Reading a Minibinder's Interface with a Roadblock/LC7 Domain

A glycine lies in the middle of a target helix, leaving an opening where a side chain would usually stand. Alanines and leucines lie beside it, with charged residues around the edges. This is the site on a Roadblock/LC7 domain-containing protein from Actinomycetes, and its partner is a helical minibinder of 69 residues.

The target sequence is: MREAVLAELRKLRGEVVGVTDAAVASVDGMLVAADTDEVRPDVLAALAAAALGLGRSTGEEVGMGELREVVTRCQRGHIVVYAVRKKGLLVVLGDEGLDIGNLHLQSRPAVERLGDILAAG

The binder starts as: MSAEKFENSKNTLRAFGRIVQVSDDPQLRRDAADLAEAHLAAVVASDEDNDPDAQRELGEMVRETVRGV

This is the structural model for those sequences.
């Protein structure tokens, strides 16, 4: 199962210009698989899960429905956390050249396939 | 609170606890514990059911995270 997830992460990293790192975790912050270079993937997974959980709570409080993703825009890059069904997440790191719109477009089928992989698990 | 909201709150607090478990950065560990406490406060304030068992369970999770710092 981890191998199929890792294959998806490598595919996404290769398909989307600007993606530098990616990981899949459960929403409680436990790492499933990562394709990362100089980032500690277990810390990234925990941080991503916390961000997703806060995003969900915020959306619920203000009545905006289900959370789609959390986007963190930094001076030197972007961090995007996608919900993968109810229990999983995909976190993507990108550099300044990352086009967020293109990432969302390319990530949609990846998130769907990851959801299928994790459900089979 | 709804079952879905309670489950999300538990997962969120578990994630903050996980940050404390895996991080070597003292500031990040302290920030995670502070955010866990803030999140609990927000969940309790918005709990229209005022469910003491649910709130107690979430409180215990936060205390465990704080103890880990």
């Amino acid at each position: 199962m981890r191998e199929a997830v890792l294959a998806e992460l490598r595919k996404l990293r290769g398909e989307v210009v600007g993606v530098t790192d990616a990981a899949v975790a459960s929403v409680d912050g436990m790492l499933v698989a990562a394709d990362t270079d100089e980032v500690r993937p277990d810390v990234l997974a925990a941080l991503a899960a916390a961000a997703l959980g806060l995003g969900r709570s915020t959306g619920e409080e203000v009545g905006m429905g289900e959370l789609r993703e959390v986007v963190t825009r930094c001076q030197r890059g972007h961090i995007v956390v996608y919900a993968v069904r109810k229990k999983g997440l995909l976190v993507v790191l990108g550099d300044e050249g990352l086009d967020i719109g293109n990432l969302h477009l390319q990530s949609r089928p990846a998130v769907e396939r990851l959801g299928d992989i994790l459900a089979a698990g | 609170m709804s079952a879905e909201k309670f489950e999300n709150s538990k997962n969120t607090l578990r994630a903050f606890g996980r940050i404390v478990q895996v991080s070597d950065d003292p500031q990040l560990r302290r920030d995670a514990a502070d955010l866990a406490e803030a999140h609990l406060a927000a969940v309790v304030a918005s709990d229209e059911d005022n469910d003491p068992d649910a709130q107690r369970e979430l409180g215990e999770m936060v205390r465990e995270t704080v103890r880990g710092v």

Every structure and binding effect here comes from computation, and none is measured. All mutations are in the binder, and each mutant is compared with the parent, the best design up to that point.

1. Arg18, in the binder's first helix, rests against the target's Met30 and Ala46. Would p.Arg18Leu make a stronger or a weaker candidate? Much weaker, the prediction says. Leucine keeps those neighbours and adds the target's Gly29, so the contacts alone do not explain the loss. Arginine's charge may matter, with the target's Asp28 nearby.

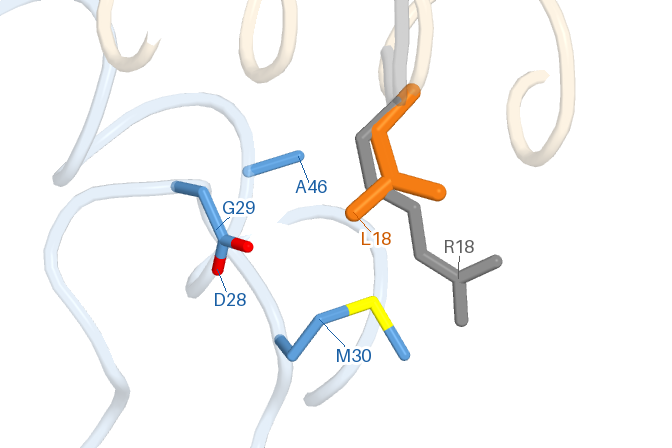
The p.Arg18Leu site beside target Asp28, Gly29, Met30 and Ala46, with the old side chain gray, the new one orange and target residues blue. Only one of the repeated predictions is pictured each time, with dashes for its possible hydrogen bonds; only those that persist from model to model count as bonds in the text.

2. In the same helix, Asn11 touches the target's Val27, and Ala15 sits on its Ala49 and Ala50. Is a mutant with p.Asn11Pro and p.Ala15Leu likely to gain or lose affinity? Likely to lose a great deal. No reliable bound arrangement emerges. Proline can disrupt a helix and leucine may crowd the target's alanines, so either could be responsible.

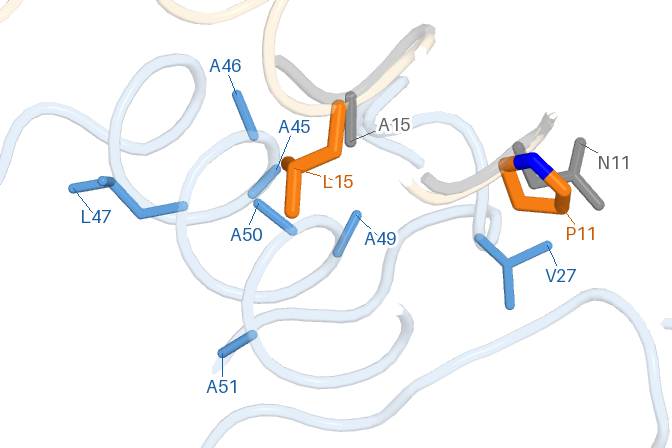
The p.Asn11Pro and p.Ala15Leu mutant laid onto the parent's pose, near target Val27, Ala49 and Ala50.

3. Binder Val22 lies against the target's Asp42 and Val43 and makes a backbone hydrogen bond to its Arg40, while Leu28, in the binder's second helix, covers target Leu47. What happens to binding with p.Val22Thr and p.Leu28Arg? It is predicted to fall sharply. The binder's placement becomes uncertain. Both mutations put polar groups into hydrophobic contacts, a plausible cost that we cannot divide between them.

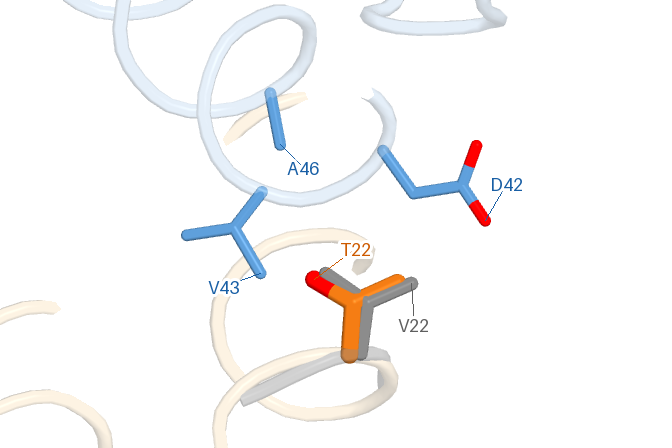
The p.Val22Thr site with target Asp42, Val43 and Ala46.

4. Binder Asn8 leans on the target's Arg56 and hydrogen-bonds to its Ser57, and binder Ile19 meets target Ala46 and Leu47. Are p.Asn8Gln and p.Ile19Phe expected to increase affinity? No, a large decrease is expected. Gln8 stays by Arg56 but bonds to target Glu60 instead, while Phe19 keeps Leu47 and trades Ala46 for target Val43. The ring may be too bulky here, though the glutamine could also contribute.

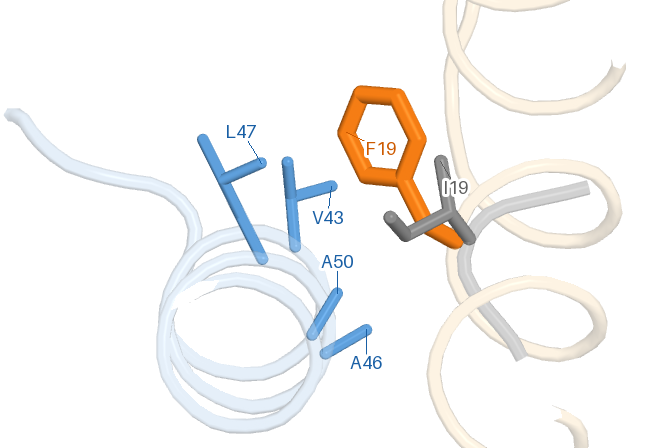
The p.Ile19Phe site among target Val43, Ala46, Leu47 and Ala50.

5. His39, in the binder's second helix, touches the target's Leu54. Can you tell whether p.His39Phe improves or worsens binding? It improves it, by prediction. Phenylalanine keeps Leu54 and also reaches target Ser57. A ring without polar nitrogens probably makes a better cover for leucine. This mutant becomes the parent.

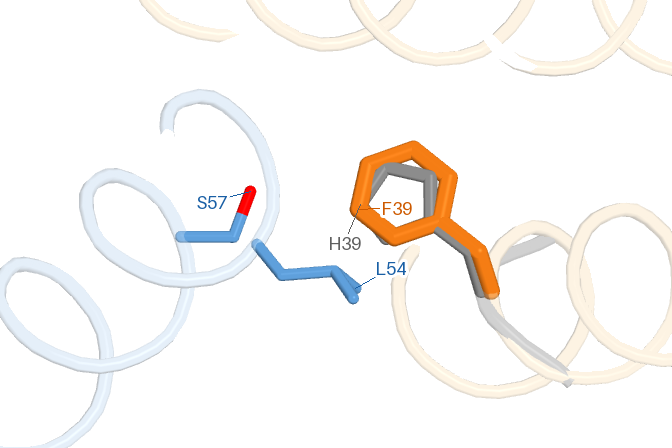
The p.His39Phe site next to target Leu54 and Ser57.

6. Binder Asn8 still contacts the target's Arg56 and Ser57, whereas Pro52, in the binder's third helix, has no lasting target contact. Would p.Asn8Asp with p.Pro52Leu give a stronger or a weaker candidate? Stronger, according to the model. Yet Asp8 only grazes Arg56, the hydrogen bond is gone, and Leu52 stays clear of the target. The contacts leave the gain unexplained, although a negative charge near arginine or a steadier helix might help. Both mutations carry forward.

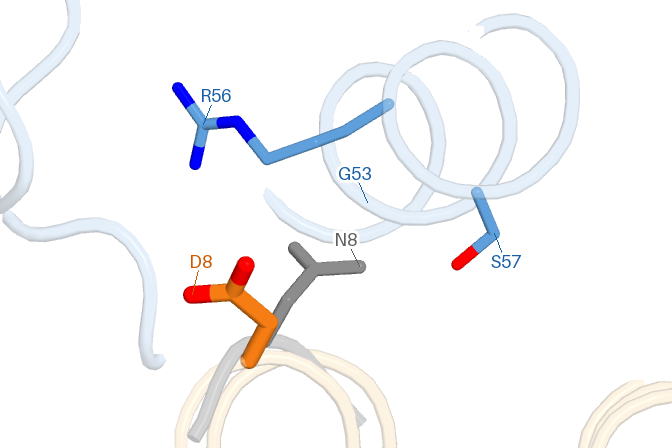
The p.Asn8Asp site near target Gly53, Arg56 and Ser57.

7. Arg63, also in the binder's third helix, makes no regular contact with the target. Is p.Arg63Glu likely to gain or lose affinity? Likely neither, as predicted affinity holds about level. Glutamate is equally detached from the interface, which presumably explains why reversing the charge matters so little. The parent keeps its arginine.

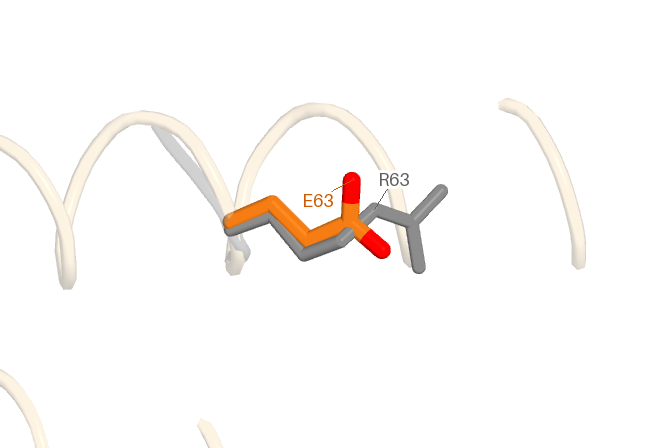
The p.Arg63Glu site, with no target residue close enough to be drawn.

8. Binder Asn11 adjoins target Val27, and binder Leu28 rests on target Leu47. What happens to binding with p.Asn11Tyr and p.Leu28Val? Predicted binding drops steeply. Tyr11 keeps Val27 and adds packing and a hydrogen bond with target Lys87, and binder Ala15 now touches target Asp28. Val28, however, scarcely reaches Leu47. New contacts at the edge may fail to repay lost hydrophobic packing, though neither mutation is tested alone.

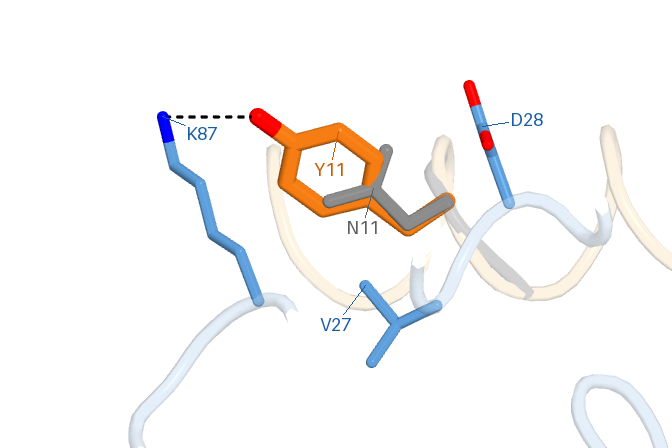
The p.Asn11Tyr site with target Val27, Asp28 and Lys87.

9. Binder Ile19 fits against the target's Ala46 and Leu47. Is p.Ile19Val expected to increase affinity? No, little change is expected. Valine retains both partners, and binder Ala15 gains a backbone hydrogen bond with target Asp28. A compact, branched hydrophobic side chain seems sufficient here. With no clear gain, the parent keeps Ile19.

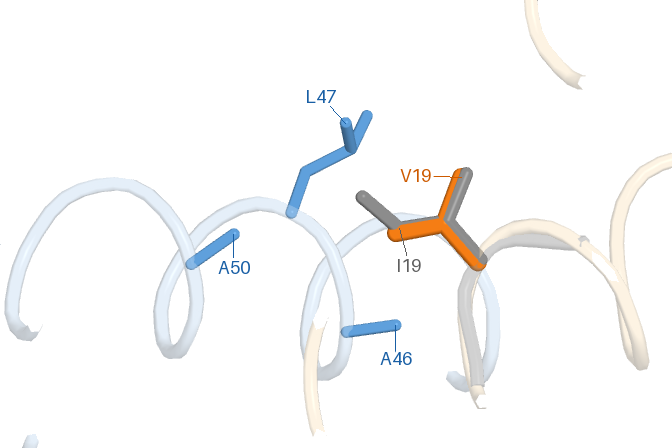
The p.Ile19Val site facing target Ala46, Leu47 and Ala50.

10. Thr12, in the binder's first helix, sits over that distinctive target glycine, Gly53. Can you tell whether p.Thr12His improves or worsens binding? It worsens it greatly in the model. Histidine still touches Gly53, so no lost contact accounts for this. A glycine lets a neighbouring helix approach closely, and the ring probably suits that narrow space less well than threonine.

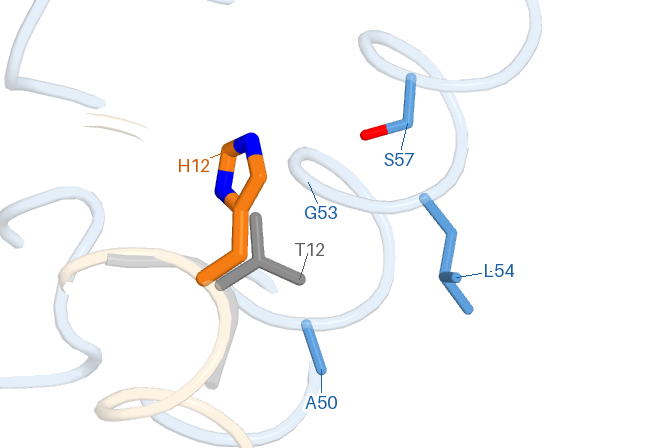
The p.Thr12His site by target Ala50, Gly53, Leu54 and Ser57.

11. Binder Ala15 nestles against target Ala49 and Ala50, and binder Phe39 against target Leu54. Would p.Ala15Glu with p.Phe39Gln be a stronger or a weaker candidate? Far weaker, the computation suggests. It finds no dependable way to seat the binder. Glutamate would bring charge into a tight spot near target Asp28, and glutamine gives up the hydrophobic ring, so both are suspects.

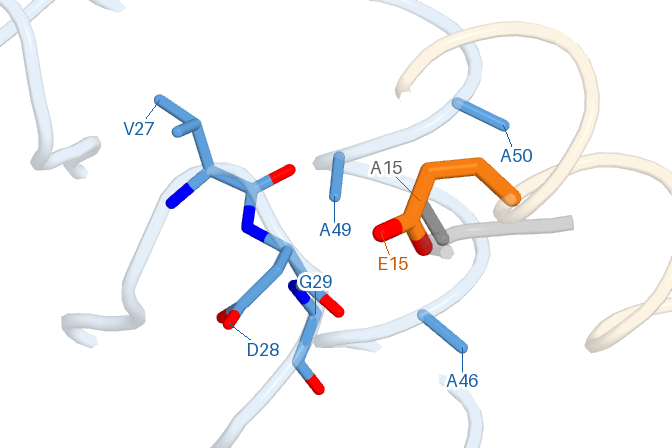
The p.Ala15Glu site near target Asp28, Ala49 and Ala50.

12. Binder Val22 contacts target Arg40, Asp42 and Val43. Asp24, in the following binder loop, forms a salt bridge with Arg40 in the starting design but only brushes it in the parent. Are p.Val22Leu and p.Asp24Gln likely to gain or lose affinity? Likely to lose it, by a clear but moderate margin. Leu22 keeps the backbone bond and Asp42 but leaves Val43, Gln24 has no stable partner, and binder Arg18 slips off target Ala46. Poorer fit and the missing negative charge may both contribute.

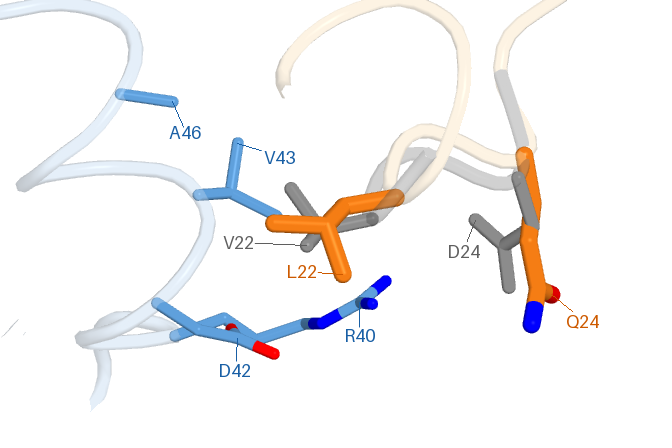
The p.Val22Leu and p.Asp24Gln sites with target Arg40, Asp42, Val43 and Ala46.

13. Binder Thr12 covers target Gly53, and binder Ala15 meets target Ala49 and Ala50. What happens to binding with p.Thr12Ser and p.Ala15Gly? It is computed to fall a long way. The complex has no convincing arrangement. Each mutation removes a methyl group, and glycine also loosens helices. Together they suggest that a snug interface can suffer from being underfilled.

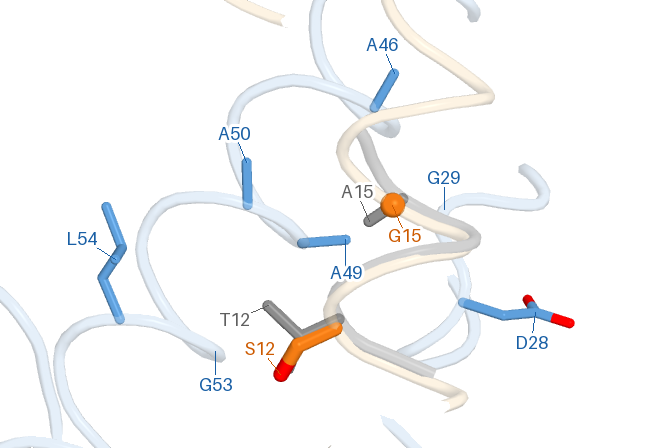
The p.Thr12Ser and p.Ala15Gly sites opposite target Ala49, Ala50 and Gly53.

14. The parent has Thr12 on target Gly53 and Phe39 on target Leu54. Are p.Thr12Asp and p.Phe39Tyr expected to increase affinity? No, a marked decrease is expected. Asp12 remains on Gly53, while Tyr39 leaves Leu54 and hydrogen-bonds to target Ser57. Binder Ala15 exchanges target Ala50 for Asp28, and binder Asp8 comes near the like-charged target Glu60. Burying a carboxylate and uncovering the leucine are both plausible costs.

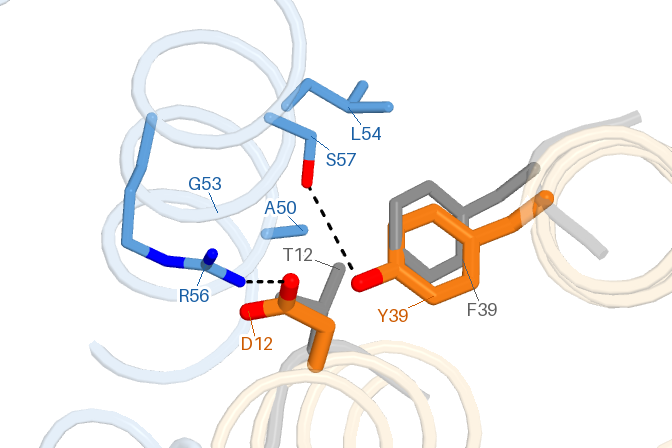
The p.Thr12Asp and p.Phe39Tyr sites around target Gly53, Leu54 and Ser57.

15. Binder Leu28 lies against the target's Leu47. Can you tell whether p.Leu28Ala improves or worsens binding? It worsens predicted binding severely. Alanine makes no sustained contact with the target, and this time the mutation stands alone. The position appears to need leucine's hydrophobic reach, which also fits the mutants carrying valine or arginine here.

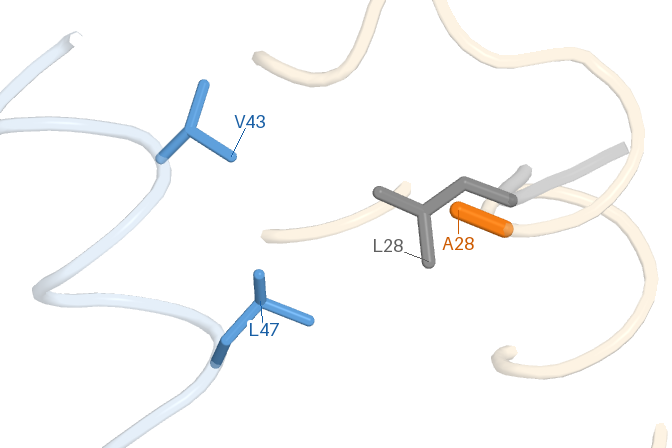
The p.Leu28Ala site across from target Val43 and Leu47.

16. Binder Asn11 borders target Val27, and binder Ala15 faces target Ala49 and Ala50. Would p.Asn11Ala with p.Ala15Tyr make a stronger or a weaker candidate? A much weaker one is predicted. The binder settles into no trustworthy position. Tyrosine probably cannot fit where a methyl group sits, although losing Asn11 may also matter.

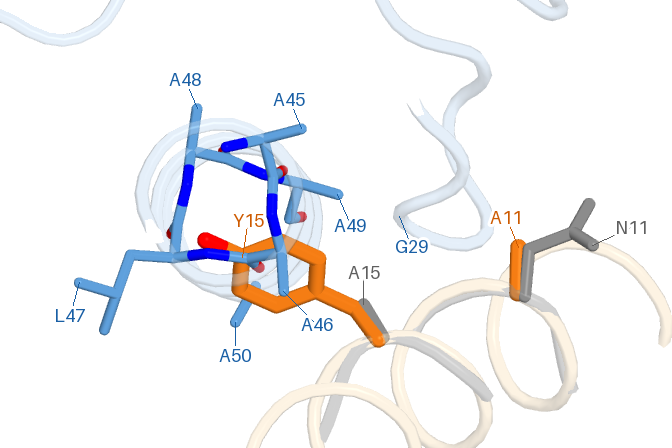
The p.Asn11Ala and p.Ala15Tyr mutant laid onto the parent's pose, near target Ala46, Ala49 and Ala50.

17. Phe16, in the binder's first helix, contacts target Ala50 and Leu54, while Gly68, near the binder's end, has no persistent target contact. Are p.Phe16Met and p.Gly68Ala likely to gain or lose affinity? Likely to gain it. Met16 keeps Leu54 but leaves Ala50, and Ala68 remains off the interface. Binder Leu35 now reaches Leu54, and binder Ala15 adds packing and a backbone hydrogen bond with target Asp28. Flexible methionine may let the helices settle more closely, or alanine may steady the third helix. Both mutations are kept.

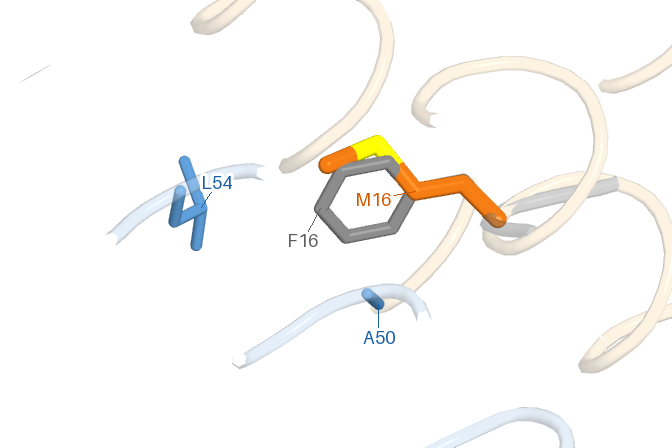
The p.Phe16Met site beside target Ala50 and Leu54.

That mutant is the best design overall, predicted to bind far better than the start and with a confidently modelled interface. It carries p.Asn8Asp, p.Phe16Met, p.His39Phe, p.Pro52Leu and p.Gly68Ala.

Its sequence is: MSAEKFEDSKNTLRAMGRIVQVSDDPQLRRDAADLAEAFLAAVVASDEDNDLDAQRELGEMVRETVRAV

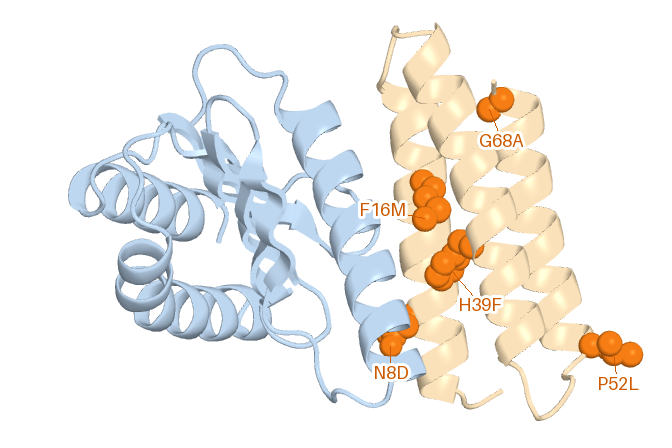
The final complex, with the target pale blue, the binder pale orange and the side chains that differ from the start as orange spheres.

So what does this target want? At the centre, the predictions favor small side chains that fit closely: binder Thr12 over target Gly53, and binder Ala15 over target Ala49 and Ala50. Every mutant altering either fares far worse, though only p.Thr12His is tested alone.

Around them, the predictions favor hydrophobic cover. The target's Leu47 takes binder Leu28 and isoleucine or valine at binder position 19, and its Val43 takes binder Val22. Its Leu54 is covered by binder Met16 and Leu35. Phenylalanine is preferred to histidine at binder position 39, although its contact is not evident in the final model.

At the rim, the favored design places Asn11 and Arg14 by the target's Val27–Asp28 loop and keeps Arg18 on target Met30 and Ala46. Binder Glu4 and Asp8 form salt bridges with target Lys86, as binder Asp24 does with target Arg40. The predictions argue against bulk, charge or empty space at the centre, against shortening binder Leu28, and against trading binder Arg18 for leucine.